# Side-chain swaps in a minibinder against a Rhynchospora (+)-neomenthol dehydrogenase-like protein

The target was a (+)-neomenthol dehydrogenase-like protein from Rhynchospora.

Target sequence: MMEAFLPLLQLSNAGRIVNVSSTRGQLQDLREKLRKELEDIDNLTVERIDQLTNSFPKHVRDNMVEKDGWPPRFDAYRASKVLMNAYTRIIAKRYPGVTINCVNPGYVRTDFNSNTGALTVSEGAEGPAMVALAQGGPTGQFYDQTRLSTF

Starting minibinder sequence: LRKLLRALRLLNEESSDDPDSTLVIVRRSDPAAFKRAIEDAIASGAEIITVVPLPGGRLRVRAIR

Computed backbone of the complex, before any changes:
């Protein structure tokens, strides 16, 4: 972490960060060893998350994602969401003055998916908007649309 | 992950000089404008959204790709 930012971040406690995530980043589909490692927030480190992030592209190229405990054919999008969710939990724990959460907006119709989603942009914005404005709400959590859920 | 560290750094920035982000200031008294800012962020594929309260009942909304 950049130590020069830490004091400034604590002073801006009113700021809220929403990571636009996905249910594809939830832990339930991971193999037990990796799943338990990522569930164990008290022992999870940024260094370990960085290691997994840096190794994943190489393992996809070599068809070796299982080497680090990912399921077969786990793609980069899902891995990025798993790791973003994990990093959110670490940041929330280490910097209690920062409010940071993950929100699955749902499968939203956007130009990026050729407008094939089940939800309009207006519907998809409800969760992120609620979480971004919630005063006194939790930090380090995962919301499935507007409902508090689990990683 | 570098995007999340950048979002933390940008919480206190007042300008939109980052090419991978957009910034909109809305009034807290205008929930439709706030909702529209979030809708635009989602539609644009933003991965991170930050909201910082500002003096005068304003909100700074930043979408980061």
């Amino acid at each position: 972490m950049m130590e020069a930012f830490l004091p400034l971040l604590q002073l801006s406690n009113a700021g809220r960060i929403v990571n636009v995530s996905s249910t594809r980043g939830q832990l339930q589909d991971l193999r037990e060893k990796l799943r338990k490692e990522l569930e164990d927030i008290d022992n999870l480190t940024v260094e370990r998350i960085d290691q997994l992030t840096n190794s994943f592209p190489k393992h996809v190229r070599d068809n070796m994602v299982e080497k680090d405990g990912w399921p077969p054919r786990f793609d980069a999008y899902r891995a990025s969401k798993v790791l973003m969710n994990a990093y959110t939990r670490i940041i929330a724990k280490r910097y209690p003055g920062v409010t940071i959460n993950c929100v699955n907006p749902g499968y939203v119709r956007t130009d990026f998916n050729s407008n094939t989603g089940a939800l309009t942009v207006s519907e998809g914005a409800e969760g992120p908007a609620m979480v971004a404005l919630a005063q006194g709400g939790p930090t380090g959590q995962f919301y499935d649309q507007t409902r508090l859920s689990t990683f | 992950l570098r995007k999340l560290l950048r979002a933390l750094r940008l919480l206190n920035e007042e300008s939109s000089d980052d090419p991978d982000s957009t910034l909109v200031i809305v009034r807290r008294s205008d929930p439709a404008a706030f909702k529209r800012a979030i809708e635009d962020a989602i539609a644009s594929g933003a991965e991170i959204i930050t909201v910082v309260p500002l003096p005068g009942g304003r909100l700074r909304v930043r979408a980061i790709r």

All structures and binding effects described here were model predictions, and experiments might show something different.

## 1. I38L and V51M

In the starting binder, I38 in helix 2 lay against target A125 and A129, while V51 in strand 2 paired its backbone with target R16 and touched A132. Predicted affinity decreased when both were swapped. M51 added packing against target R16 and L133, but binder L38 and E39 both lost target A125. A looser fit of helix 2 may have outweighed the gain, and the starting design remained the parent sequence.

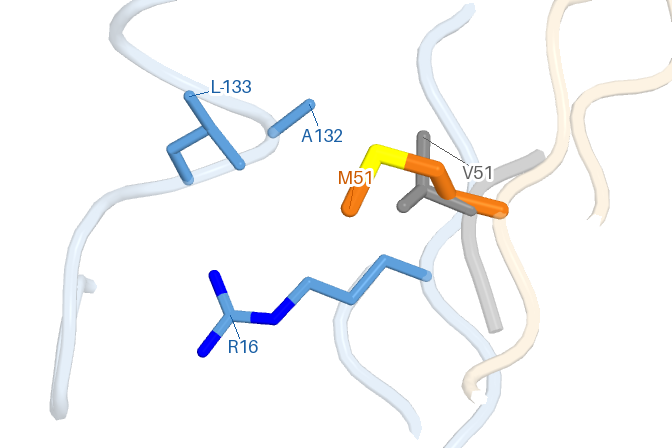
Binder swap V51M beside target R16, A132 and L133, with the old side chain gray, the new one orange and target residues blue. These views use one predicted model apiece and draw its polar contacts as dashes; the text counts only contacts that most of the models share.

## 2. L1R, E39K and R65I

The binder's N-terminal L1 contacted target I49, T53 and Y87, and its C-terminal R65 grazed target F112. E39, in helix 2, lay across target V121, S122 and A125 and hydrogen-bonded to S122. This mutant was predicted to bind worse and was dropped. It could not be placed reliably on the target, so any penalty from burying R1 or reversing the charge at position 39 remained conjecture.

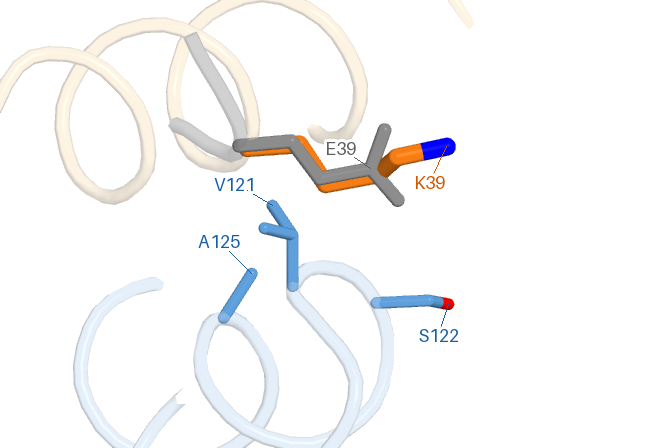
Binder swap E39K with target V121, S122 and A125.

## 3. L1F, I42A and V51I

These swaps altered L1, beside target I49, T53 and Y87; I42 in helix 2, against target V20 and V108; and V51, beside target R16 and A132. Together they were expected to reduce affinity, and none was kept. The binding geometry was too uncertain to assign new contacts. Alanine at position 42 could have left a hydrophobic cavity, although its effect was not isolated.

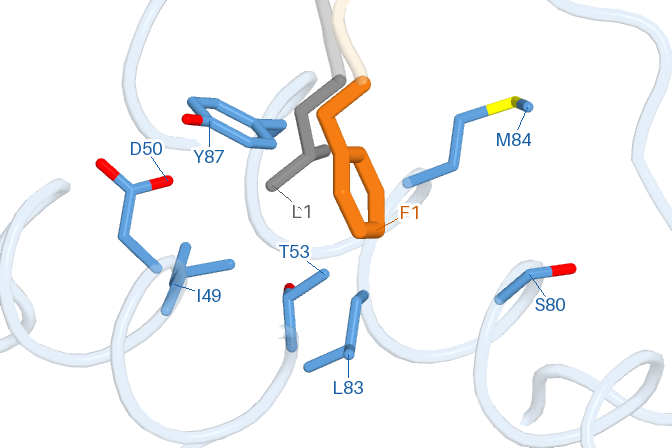
Binder swap L1F among target residues including I49, T53 and Y87.

## 4. L8M, G45W and I49A

Binder L8 in helix 1 touched target I17, and loop residue G45 just reached target F112. Binder I49 in strand 2 shared a backbone hydrogen bond with target V18 and rested against V20. The combination was predicted to impair binding, so the parent sequence stood. M8 moved to target L6 and I91, and W45 settled against F112. A49 retained the backbone bond but lost V20, suggesting that strand pairing needed side-chain support.

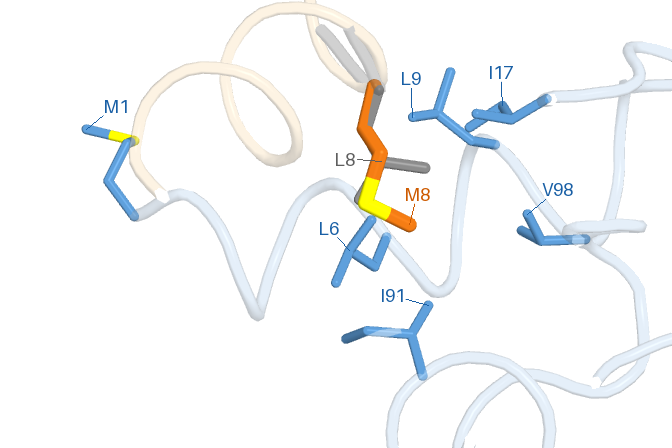
Binder swap L8M with nearby target residues, including L6, I17 and I91.

## 5. E47L and T50E

Both swaps fell in binder strand 2, where E47 formed a backbone hydrogen bond with target V20 and T50 contacted target I17. Predicted affinity was essentially unchanged, and the swaps were not retained. L47 preserved the bond, as was reasonable for a main-chain interaction. E50 only brushed target R16 and I17, so the threonine's packing may have contributed little.

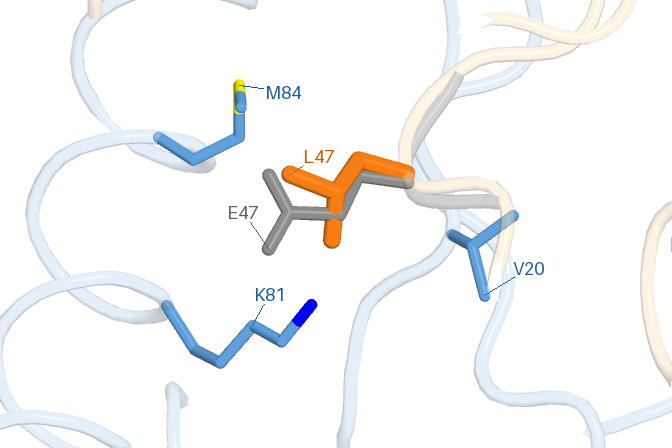
Binder swap E47L near target V20, K81 and M84.

## 6. I48F and V61I

I48 in binder strand 2 had only marginal contact with target I17 through V20, and V61 in strand 3 had no consistent target partner. Predicted affinity increased, and this mutant became the parent sequence. F48 engaged target N19 and M84, and binder I42 gained target P128, while binder L4, L5 and P53 lost target I100, Y87 and A14, respectively. The aromatic ring plausibly filled space that isoleucine had left open, though V61I could have contributed through the binder's fold.

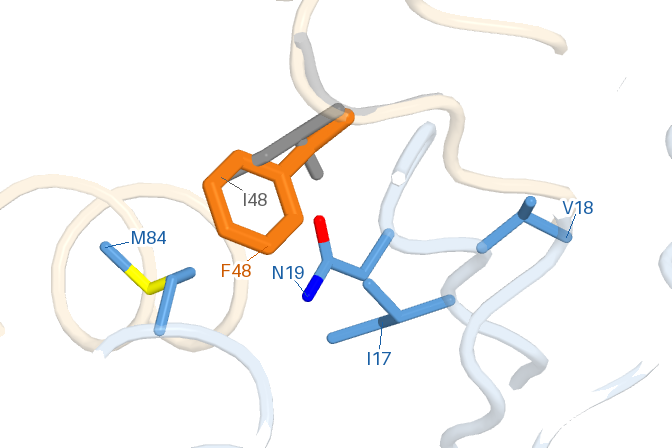
Binder swap I48F alongside target I17, V18, N19 and M84.

## 7. F34L and I38K

On binder helix 2, F34 covered target A129 and L133, and I38 sat against target A125, P128 and A129. The mutant was predicted to bind far worse and was discarded. L34 held only L133, K38 held only A129, and binder K35 lost its hydrogen bond to the target S122 backbone and its packing on A125 and E126. A smaller side chain and a new charge probably suited this nonpolar patch poorly.

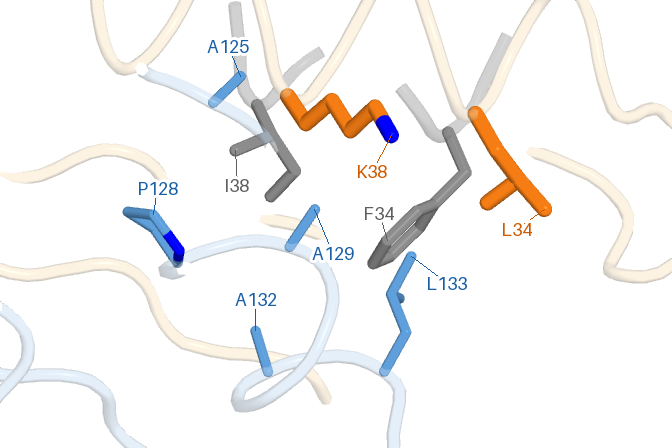
Binder swaps I38K and F34L facing target A125, P128, A129, A132 and L133.

## 8. F34H, E39I and I42V

Along the same helix, binder F34 met target A129 and L133, E39 met target V121, S122 and A125, and I42 met target V20, V108 and P128. These swaps left predicted binding about level, and the parent sequence stayed. H34 lost A129, I39 kept the packing without the S122 hydrogen bond, and V42 lay against V121, A125 and P128. Binder K35 again lost its contacts, while binder L5 and V51 gained target Y87 and L133, respectively. The hydrogen bonds to S122 therefore seemed replaceable.

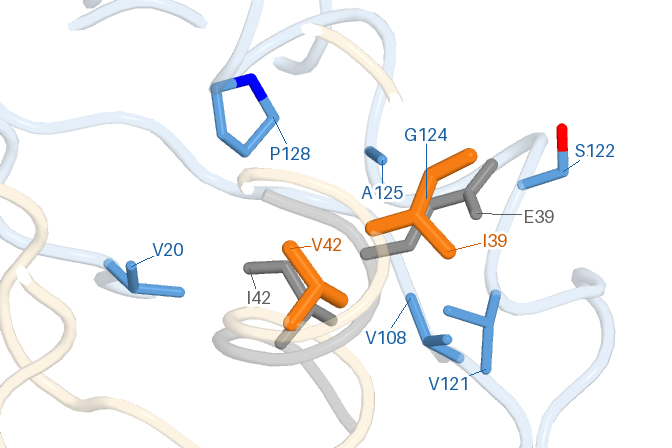
Binder swaps I42V and E39I amid target residues including V20, V121, S122, A125 and P128.

## 9. S44L and A46F

S44 in binder helix 2 and A46 in the following loop only skimmed target F112 and V20, respectively. Enlarging them had no appreciable effect on expected affinity, and neither swap was carried forward. Binder F34 gained target A132, and binder E47 formed a salt bridge with target K81. The new side chains themselves remained marginal, perhaps because they were poorly placed to bury extra surface.

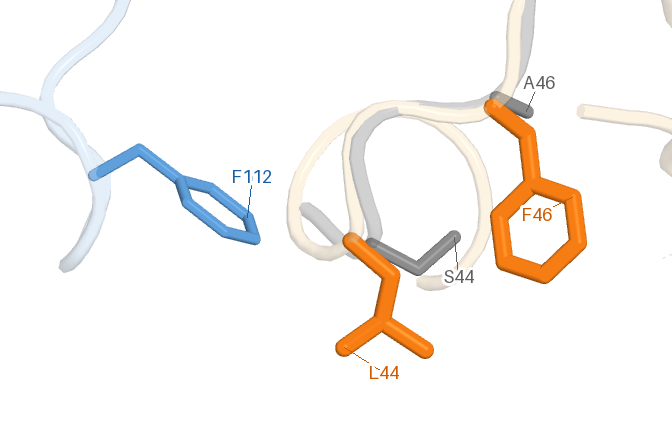
Binder swaps S44L and A46F with target F112.

## 10. L8Y and F34Y

In the parent sequence, L8 in helix 1 contacted target I17, Y95 and V98, and F34 in helix 2 contacted target A129 and L133. The double tyrosine mutant was predicted to bind about as well and was not adopted. Y8 kept the same partners, suggesting room for a ring. Y34 lost A129 and binder K35 disengaged, possibly offset by binder V51 reaching target L133.

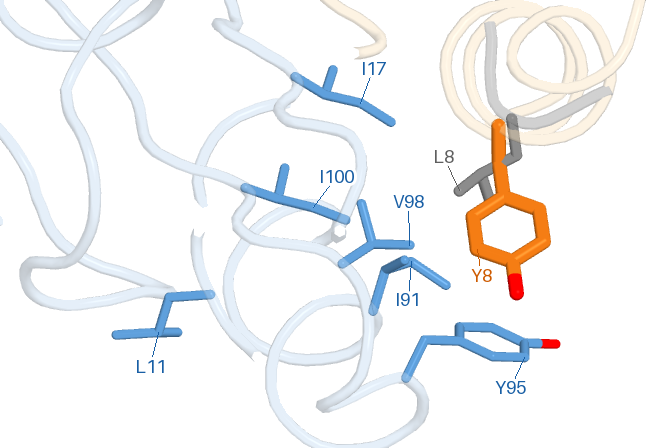
Binder swap L8Y among target residues including I17, Y95 and V98.

## 11. L11E and P53Q

Binder L11 in helix 1 rested on target I17 and V98, whereas P53 in strand 2 lightly touched target A14 and G15. Predicted affinity decreased sharply, and the parent sequence was retained. The binder shifted on the target, leaving E11 without a stable partner, although Q53 packed against target R16 and made a backbone hydrogen bond to it. A carboxylate was probably unable to replace leucine on this hydrophobic surface, but removing the proline may also have driven the shift.

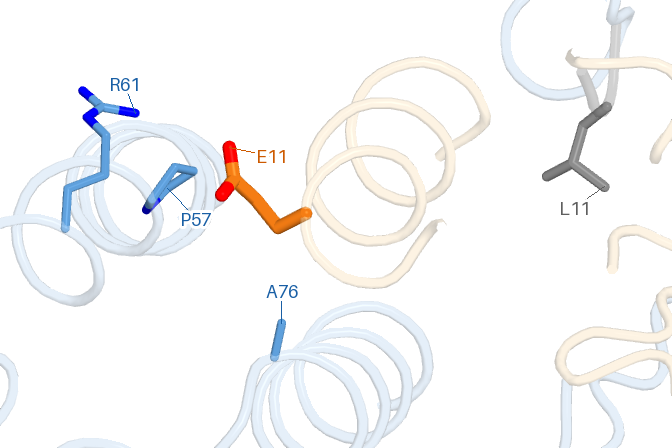
Binder swap L11E, with the old binder overlaid on the new pose, near target P57, R61 and A76.

## 12. E39Y and I49L

E39 in binder helix 2 touched target V121, S122 and A125, while binder I49 in strand 2 paired with target V18 and leaned on V20. The two swaps were predicted to impair binding and were set aside. L49 kept its interactions and added packing against V18. Y39 lost A125 and the S122 hydrogen bond, and binder K35 came away from the target. Since isoleucine had been tolerated at position 39 in mutant 8, tyrosine's bulk seemed a likelier problem than the missing bond, though I49L could not be excluded.

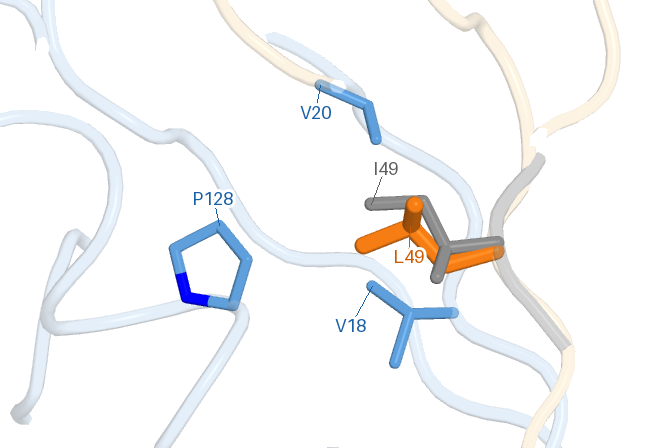
Binder swap I49L next to target V18, V20 and P128.

## 13. E39Y, A43V and E47M

Binder E39 and A43 shared target V121 from successive turns of helix 2, with E39 also reaching S122 and A125. E47 in strand 2 was backbone-bonded to target V20. Expected affinity fell, leaving the parent sequence in place. V43 and M47 preserved their predecessors' contacts, but Y39 touched only V121, and binder K35 lost target S122 and E126. This strengthened the suspicion against Y39 without isolating it.

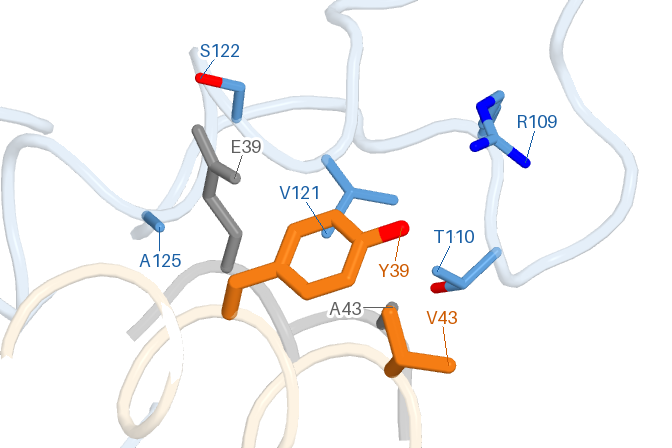
Binder swaps E39Y and A43V with target R109, T110, V121, S122 and A125.

## 14. L1M and L8I

At the binder's N-terminus, L1 touched target Y87, and L8 in helix 1 touched target I17, Y95 and V98. These conservative swaps were expected to enhance affinity, and both entered the parent sequence. M1 stayed on Y87, while I8 made only glancing contact with I17 and I91, so their own contacts did not explain the gain. Binder L4 and P53 regained target I100 and A14, respectively, which hinted at a subtle reseating.

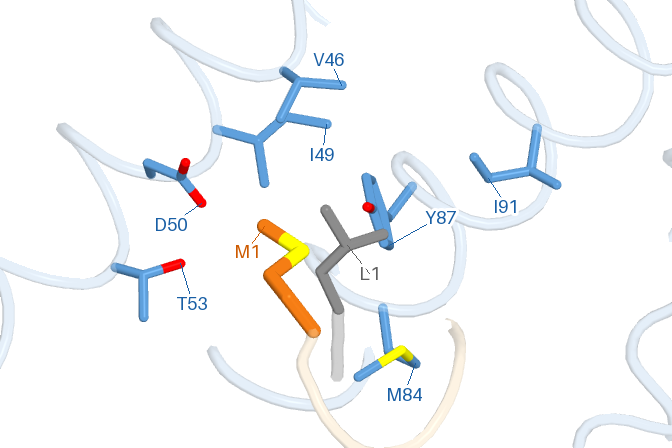
Binder swap L1M among target residues including I49, T53, M84 and Y87.

## 15. S15E, I25R and A43F

Neither S15 in a binder loop nor I25 in strand 1 held a lasting target contact, whereas A43 in helix 2 touched target V121. The mutant was predicted to bind better and became the parent sequence. F43 extended from V121 to target T110 and D111, and binder L4, L11 and F34 picked up target I17, V98 and A132, respectively. The ring's reach to the target loop, which valine had lacked in mutant 13, was the likeliest explanation. E15 and R25 still had no steady partners, but indirect effects remained possible.

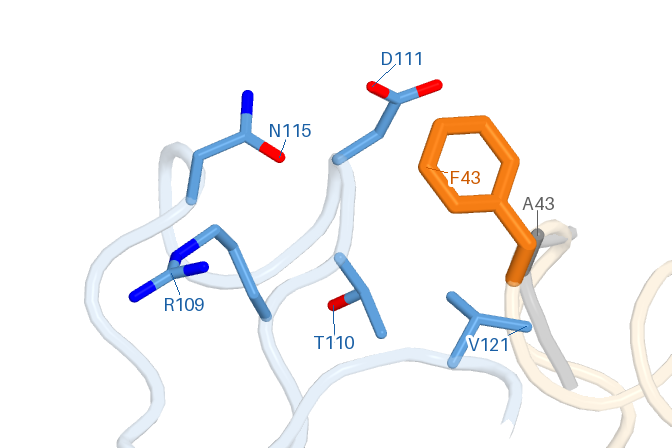
Binder swap A43F beside target R109, T110, D111, N115 and V121.

## 16. L4P and I38K

L4 in binder helix 1 nestled among target I17, Y87, T88 and I91, and I38 in helix 2 lay on target A125, P128 and A129. The pair was predicted to impair binding severely and was rejected. P4 touched only M84 and Y87, K38 lost A125, and binder K35 and V51 also lost packing. Proline may have distorted the helix while vacating a hydrophobic site, and lysine again placed a charge against a nonpolar surface.

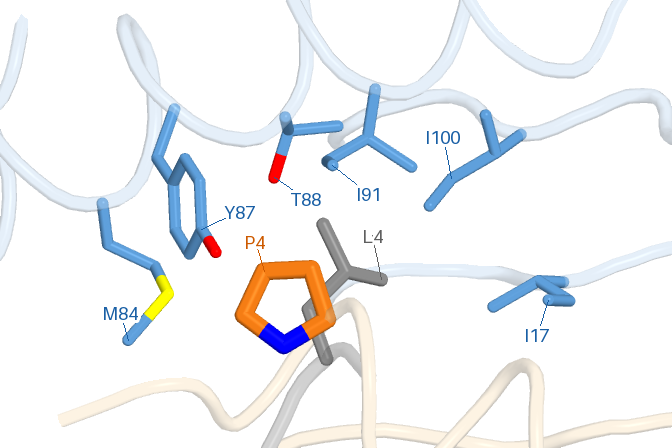
Binder swap L4P with target I17, M84, Y87, T88, I91 and I100.

## The final design and what the target favored

Mutant 15 was the best design overall and was predicted to bind far better than the start, with a confidently modelled interface. It carried L1M, L8I, S15E, I25R, A43F, I48F and V61I.

Final sequence: MRKLLRAIRLLNEEESDDPDSTLVRVRRSDPAAFKRAIEDAIFSGAEFITVVPLPGGRLRIRAIR

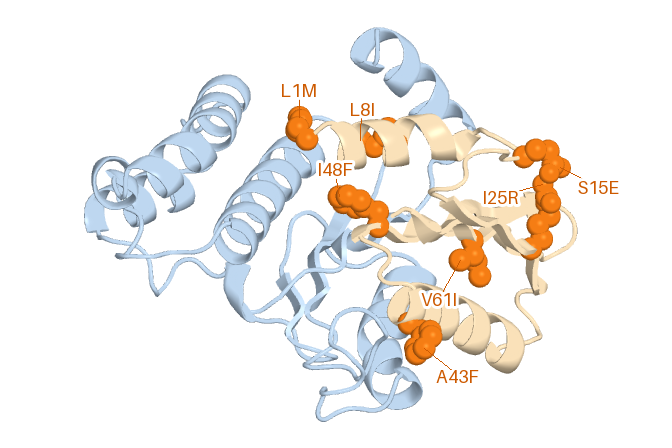
The final complex, with the target pale blue, the binder pale orange and side chains that differ from the start shown as orange spheres.

The predictions favored a paired strand supported by two hydrophobic helix faces, although every mutant combined swaps and single-position preferences were therefore inferences. Binder positions 47, 49 and 51 made backbone hydrogen bonds to target V20, V18 and R16. Isoleucine at 49 and valine at 51 supplied branched packing, and phenylalanine at 48 reached target N19 and M84.

On binder helix 2, the favored arrangement was a ring at 34, isoleucine at 38 and a branched aliphatic residue at 42, facing the target helix around A125 to L133. Phenylalanine at 43 extended this surface to target T110 and D111, and position 39 accepted glutamate or isoleucine. On helix 1, leucines at 4 and 11 covered the target patch around I17, Y87 and V98, while methionine at 1 and isoleucine at 8 were favored as a pair.

The largest predicted losses argued against charge at binder positions 11 or 38 and proline at 4, and plainer losses argued against tyrosine at 39 and alanine at 42 or 49. Extra bulk at 44 and 46 brought no predicted benefit, whereas the rings at 43 and 48 reached new target surface while leaving the strand pairing intact.